An arginine on a loop, its long side chain tipped with a positive charge, was the most distinctive residue of this site on an SRPBCC family protein from Hypocreomycetidae. The site also included a hydrophobic loop segment and a helical stretch mixing charged and nonpolar side chains.

The target sequence was: MPATSKFVTRYASVVDVPVRNIWGLLASWGSERLWMPECTFSSLEGFGIGSIRELLFTNRPGITIRETLVAIDIENYTIRFKVDISVIQDALQYGNIKLTPVSETQTEVVWWGESDLDDETLKESLDKLYESFNIAIAEKLKA

The binder, a nanobody, started as: DVQLQASGGGSVQAGGSLRLSCVASQNSLLAYISGWYRQVPGSQRERVALIGPIYTNYAGSVEGRFTISRDNAKNSIYLQMNNLKPEDSAVYYCRASYKYVYWGQGTQVTVSS

All structures and binding effects here were computed, and only experiments could confirm them. Residues are numbered sequentially along each chain, not by an antibody scheme. Each mutant was compared with its parent, the best design up to that point.

The first mutant combined Ile33 to Val in CDR1 with Pro53 to Val and Thr56 to Asp in CDR2. The old residues' contacts were unknown, because the starting nanobody could not be placed reliably on the target. Predicted binding was greatly improved, and this mutant became the parent. Val33 lay against target Thr121 and Leu122, the Val53 backbone hydrogen-bonded to target Arg60 and Ser125, and Asp56 formed a salt bridge with that arginine. Replacing proline frees a backbone NH, and aspartate complements arginine's charge, but no substitution could be credited individually.

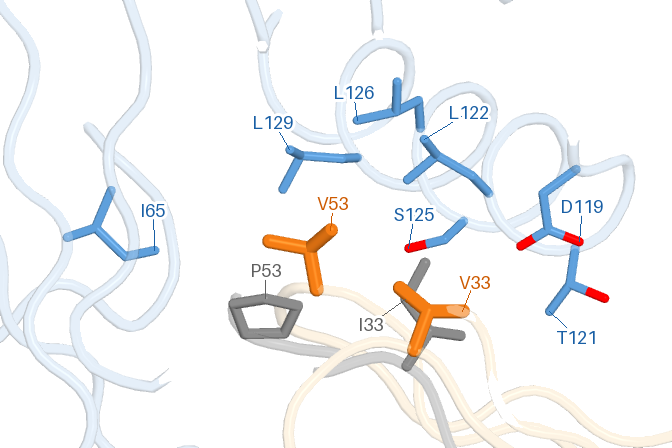
Pro53 to Val and Ile33 to Val, with old side chains gray, new ones orange and target residues, including Thr121, Leu122 and Ser125, blue. In every panel, a dashed line is a polar contact in that particular model; a bond that most other predictions lack is treated as absent in the text.

Tyr55 to His changed a CDR2 residue that touched target Leu129 and Ser132, hydrogen-bonding to the serine and, through its backbone, to Arg60. The result was a predicted loss. Histidine kept all these interactions, so the contacts did not explain the difference.

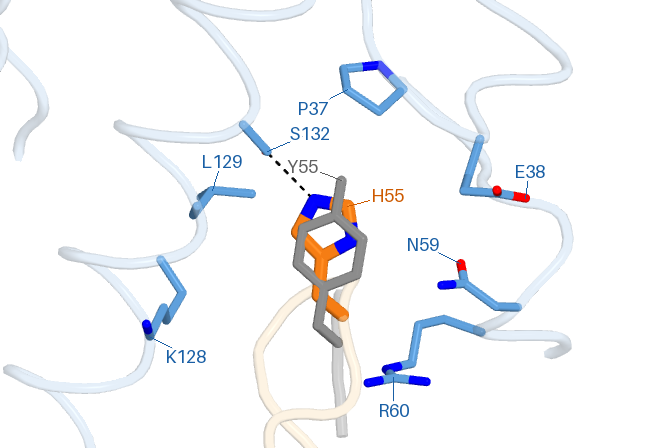
Tyr55 to His, near target Arg60, Leu129 and Ser132.

In CDR1, Ser28 to Asn replaced a residue that only grazed target Val87. The calculation favored the substitution, and it was carried forward. Asparagine rested more fully against the valine, probably through its longer reach, although binder Ile54 lost a backbone hydrogen bond to target Asn59.

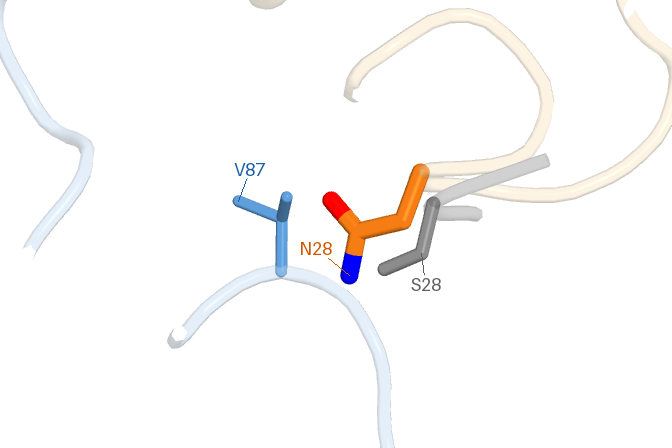
Ser28 to Asn, beside target Val87.

Tyr32 to Lys in CDR1 came with Tyr98 to Phe and Tyr100 to Thr in CDR3. Tyr32 had nestled among target Ile85, Ile88, Leu117 and Leu122 and hydrogen-bonded to Gln93; binder Tyr98 touched target Ile88, and Tyr100 had no stable partner. Predicted binding was sharply reduced. Lys32 retained only target Ile88, Phe98 met Ile88 and Gln89, and binder Lys99 lost its salt bridge with target Asp90. Trading an aromatic ring for a charge in a hydrophobic patch was a likely cause, though it was not tested alone.

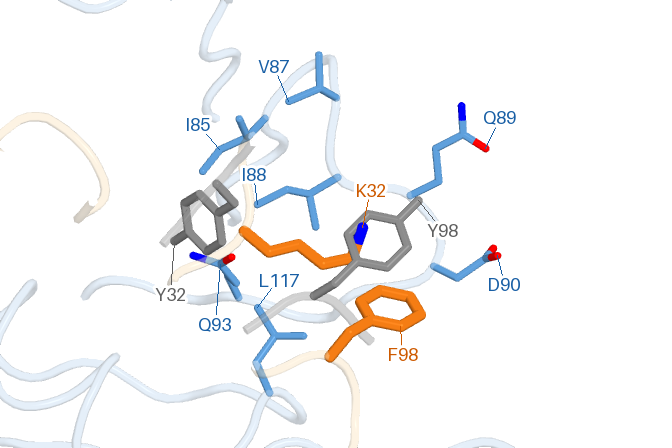
Tyr32 to Lys and Tyr98 to Phe, with target Ile85, Ile88, Gln93 and Leu117.

Asn57 to Asp altered a CDR2 residue in faint contact with target Glu124 and Lys128. It was strongly disfavored by the calculation. Aspartate gained a salt bridge with the lysine, but binder Tyr37 lost its hydrogen bond to target Thr121, and binder Arg47 and Leu50 no longer packed against Glu124. Repulsion from that glutamate may have shifted the interface, costing more than the new ion pair returned.

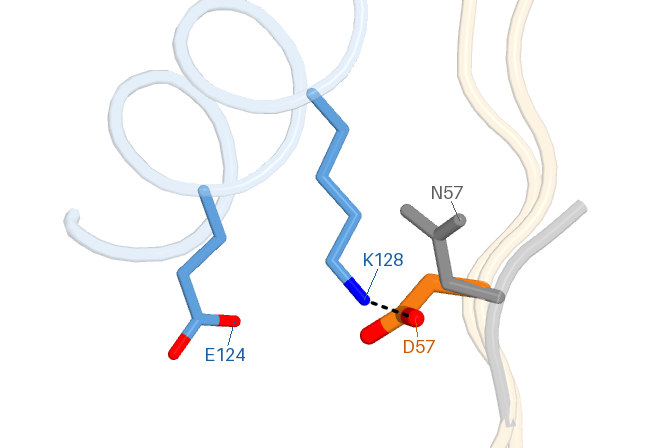
Asn57 to Asp, with target Glu124 and Lys128.

Next, Ile51 to Ser in CDR2 was paired with Tyr100 to Thr. The isoleucine had just brushed target Arg60, and the tyrosine made no lasting contact. A large predicted gain made this mutant the parent. Ser51 hydrogen-bonded to the arginine, the binder's Ile54 backbone bonded to target Asn59 and Arg60, and binder Val53 reached target Ile85, although binder Tyr37 and Tyr55 gave up hydrogen bonds. Thr100 had no stable partner either, so a better fit around Arg60 was the likelier explanation, but the two substitutions were not separated.

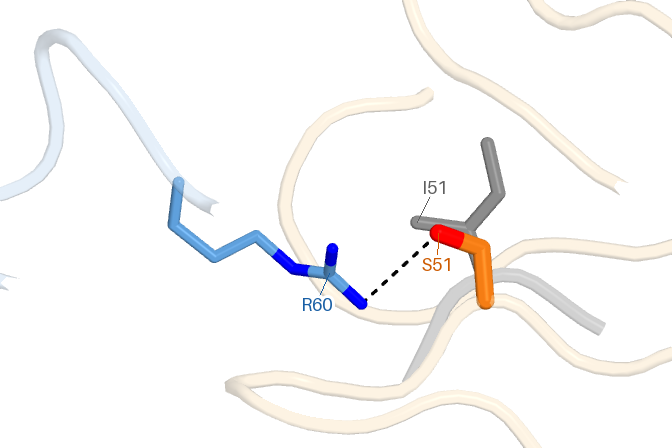
Ile51 to Ser, beside target Arg60.

Tyr55 to Trp enlarged a ring that now lay against target Pro37, Glu38, Leu129, Ser132 and Phe133 and hydrogen-bonded to the Pro37 backbone. This mutant was inferior by the score. Tryptophan reached target Lys128 and bonded to Ser132 and Arg60, but lost Phe133 and the bond to Pro37, suggesting that the larger ring sat less well.

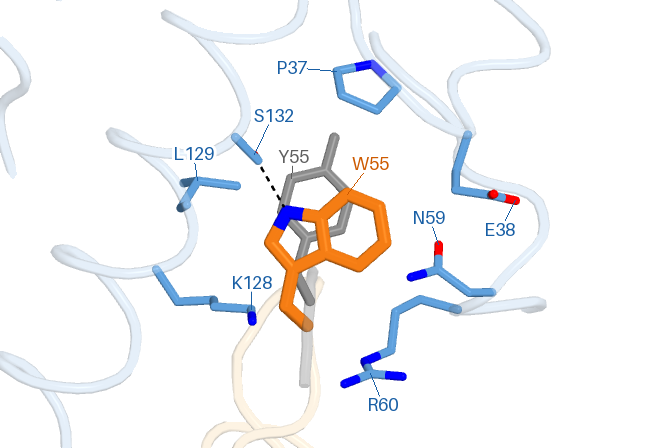
Tyr55 to Trp, among target Pro37, Glu38, Lys128, Leu129 and Ser132.

Another CDR2 mutant joined Leu50 to Trp with Tyr55 to Phe. The leucine had rested on target Thr121, Glu124 and Ser125, while the tyrosine spanned the target's Pro37 loop and helix. The pair was predicted to impair binding severely. Trp50 lost target Ser125, Phe55 lost Pro37, Glu38 and Phe133, and binder Ser51 no longer bonded to target Arg60. Added bulk at 50, the missing hydroxyl at 55, or both could have been responsible.

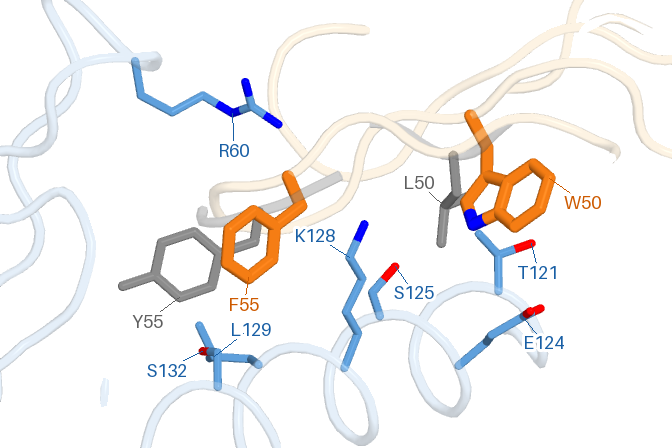
Tyr55 to Phe and Leu50 to Trp, with target Thr121, Glu124, Leu129 and Ser132.

Asn28 to Ile and Gly52 to Asn changed, respectively, a contact with target Val87 and a CDR2 residue whose backbone bonded to target Arg60. The predicted loss was large. Asn52 kept that bond and added one to target Ser125, but Ile28 left Val87, and binder Ala31 and Val33 also lost packing. Glycine permits tight backbone turns, so a side chain there may have contributed strain.

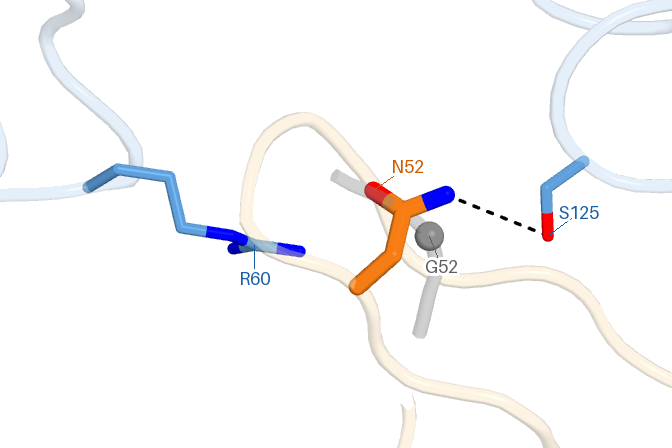
Gly52 to Asn, with target Arg60 and Ser125.

Asn28 to Leu changed the neighbor of target Val87 on its own. Predicted binding was much reduced. Leucine found no stable contact, binder Val33 and Leu50 slipped off target Ser125, and binder Ile54 lost its bond to target Arg60. Since isoleucine had also left the valine, asparagine's polar amide may have helped to position CDR1.

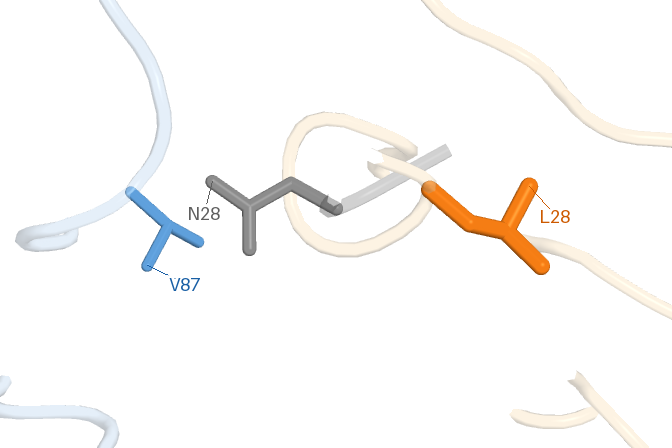
Asn28 to Leu, shown with target Val87.

Ala31 to Ser added a hydroxyl to another CDR1 residue touching target Val87. Predicted binding was essentially unchanged, and the parent was retained. Serine made the same contact, apparently being small enough to stand in for alanine.

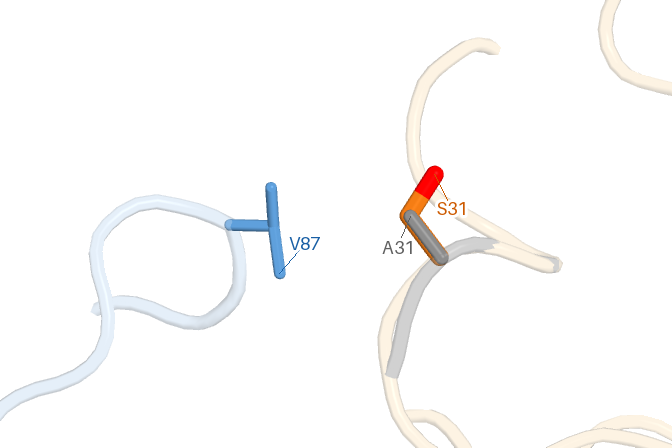
Ala31 to Ser, next to target Val87.

Ser51 to Ile, at a hydrogen-bond partner of target Arg60, was combined with Tyr55 to Ile, at the ring between target Pro37 and Leu129. The calculation strongly disfavored this mutant. Ile51 scarcely reached the arginine, and Ile55 touched only target Lys128 and Leu129. Isoleucine's side chain cannot form hydrogen bonds, which may have mattered at either position.

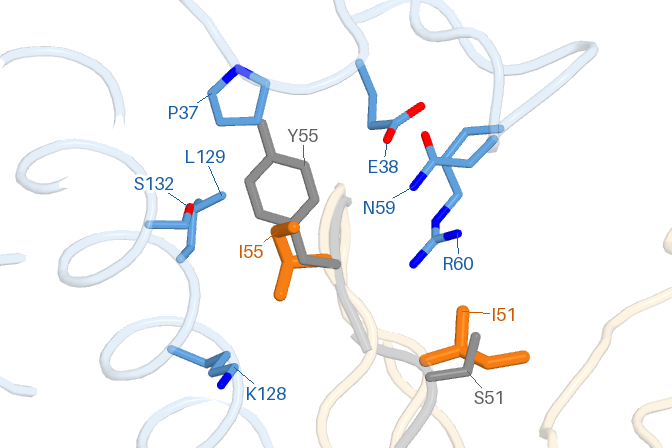
Tyr55 to Ile and Ser51 to Ile, with target Pro37, Arg60, Lys128 and Leu129.

Leu50 to Lys and Asn57 to Ser came with Arg95 to Lys in CDR3. Leu50 had lain along the target helix and Asn57 against its Lys128, while Arg95 formed a salt bridge with target Asp119 and both touched and hydrogen-bonded to Thr121. The mutant was far inferior by the score. Lys50 gained a salt bridge with target Glu124 but lost Ser125, Ser57 hardly reached target Lys128, and Lys95 kept only the polar interactions. Lost packing plausibly outweighed the added charge pair.

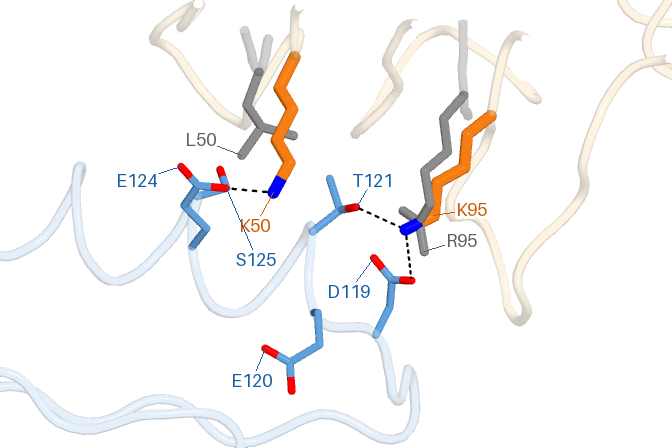
Leu50 to Lys and Arg95 to Lys, with target Asp119, Thr121, Glu124 and Ser125.

Ala31 to Phe put a ring where a methyl group had met target Val87. It was predicted to impair binding. Phenylalanine only skimmed the valine, and binder Val53, Ile54 and Lys99 lost hydrogen bonds to the target, as though the bulk had nudged the nanobody out of place.

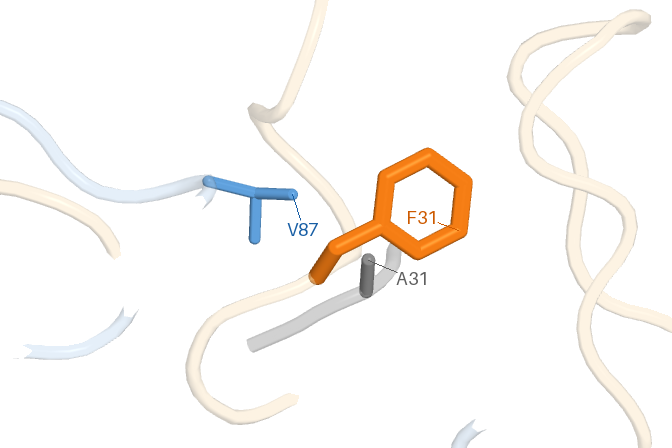
Ala31 to Phe, near target Val87.

Val33 to Tyr, Tyr55 to Arg and Tyr98 to His involved all three CDRs. Val33 had touched target Thr121 and Ser125, Tyr55 the patch around target Pro37 and Leu129, and Tyr98 target Ile88 and the Val87 backbone. A large predicted loss followed. Tyr33 took over target Leu117, Leu122 and Gln93 from binder Tyr32, which moved toward target Arg60 and Ile63. Arg55 exchanged packing for a salt bridge with target Glu38, and His98 shifted to target Gln89 and Leu117. Competition between the adjacent tyrosines was one possible cause.

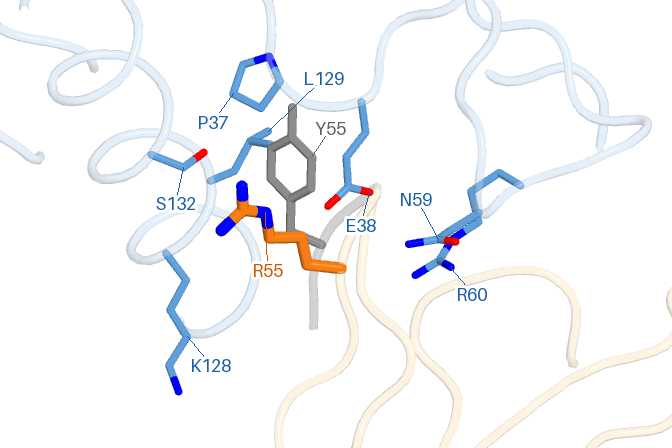
Tyr55 to Arg, with target Pro37, Glu38, Arg60 and Leu129.

The best design overall carried Ser28 to Asn, Ile33 to Val, Ile51 to Ser, Pro53 to Val, Thr56 to Asp and Tyr100 to Thr. Its predicted binding was greatly improved over the start, and its interface was modelled with confidence.

Its sequence was: DVQLQASGGGSVQAGGSLRLSCVASQNNLLAYVSGWYRQVPGSQRERVALSGVIYDNYAGSVEGRFTISRDNAKNSIYLQMNNLKPEDSAVYYCRASYKTVYWGQGTQVTVSS

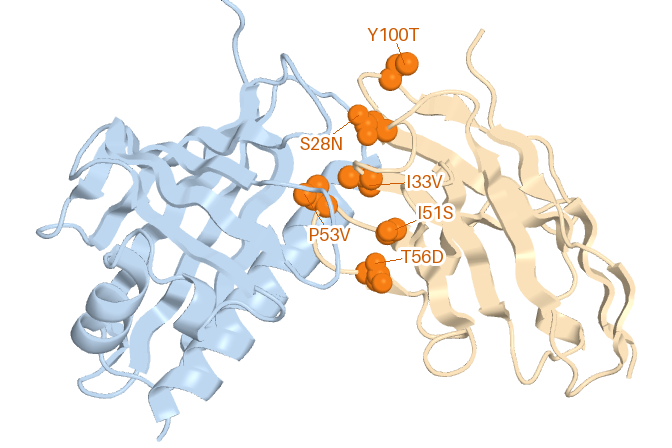
The final complex, with the target pale blue, the binder pale orange and side chains that differ from the start as orange spheres.

For this target, the predictions favored a CDR2 that surrounded target Arg60 with polar partners: a small hydroxyl side chain at 51, backbone hydrogen bonds from 52 to 54, and an acid at 56. Tyrosine was preferred at 55, over even histidine or tryptophan. The favored design filled the target's hydrophobic patch with Tyr32, laid the aliphatic Val33 and Leu50 against the helix, set Tyr98 on target Ile88, and paired Arg47 and Arg95 with target Glu124 and Asp119. Beside target Val87, the calculation preferred asparagine at 28 and a small residue at 31. It argued against branched hydrophobic residues at 28, bulk at 31, an acid at 57, and new salt bridges that came at the expense of existing packing.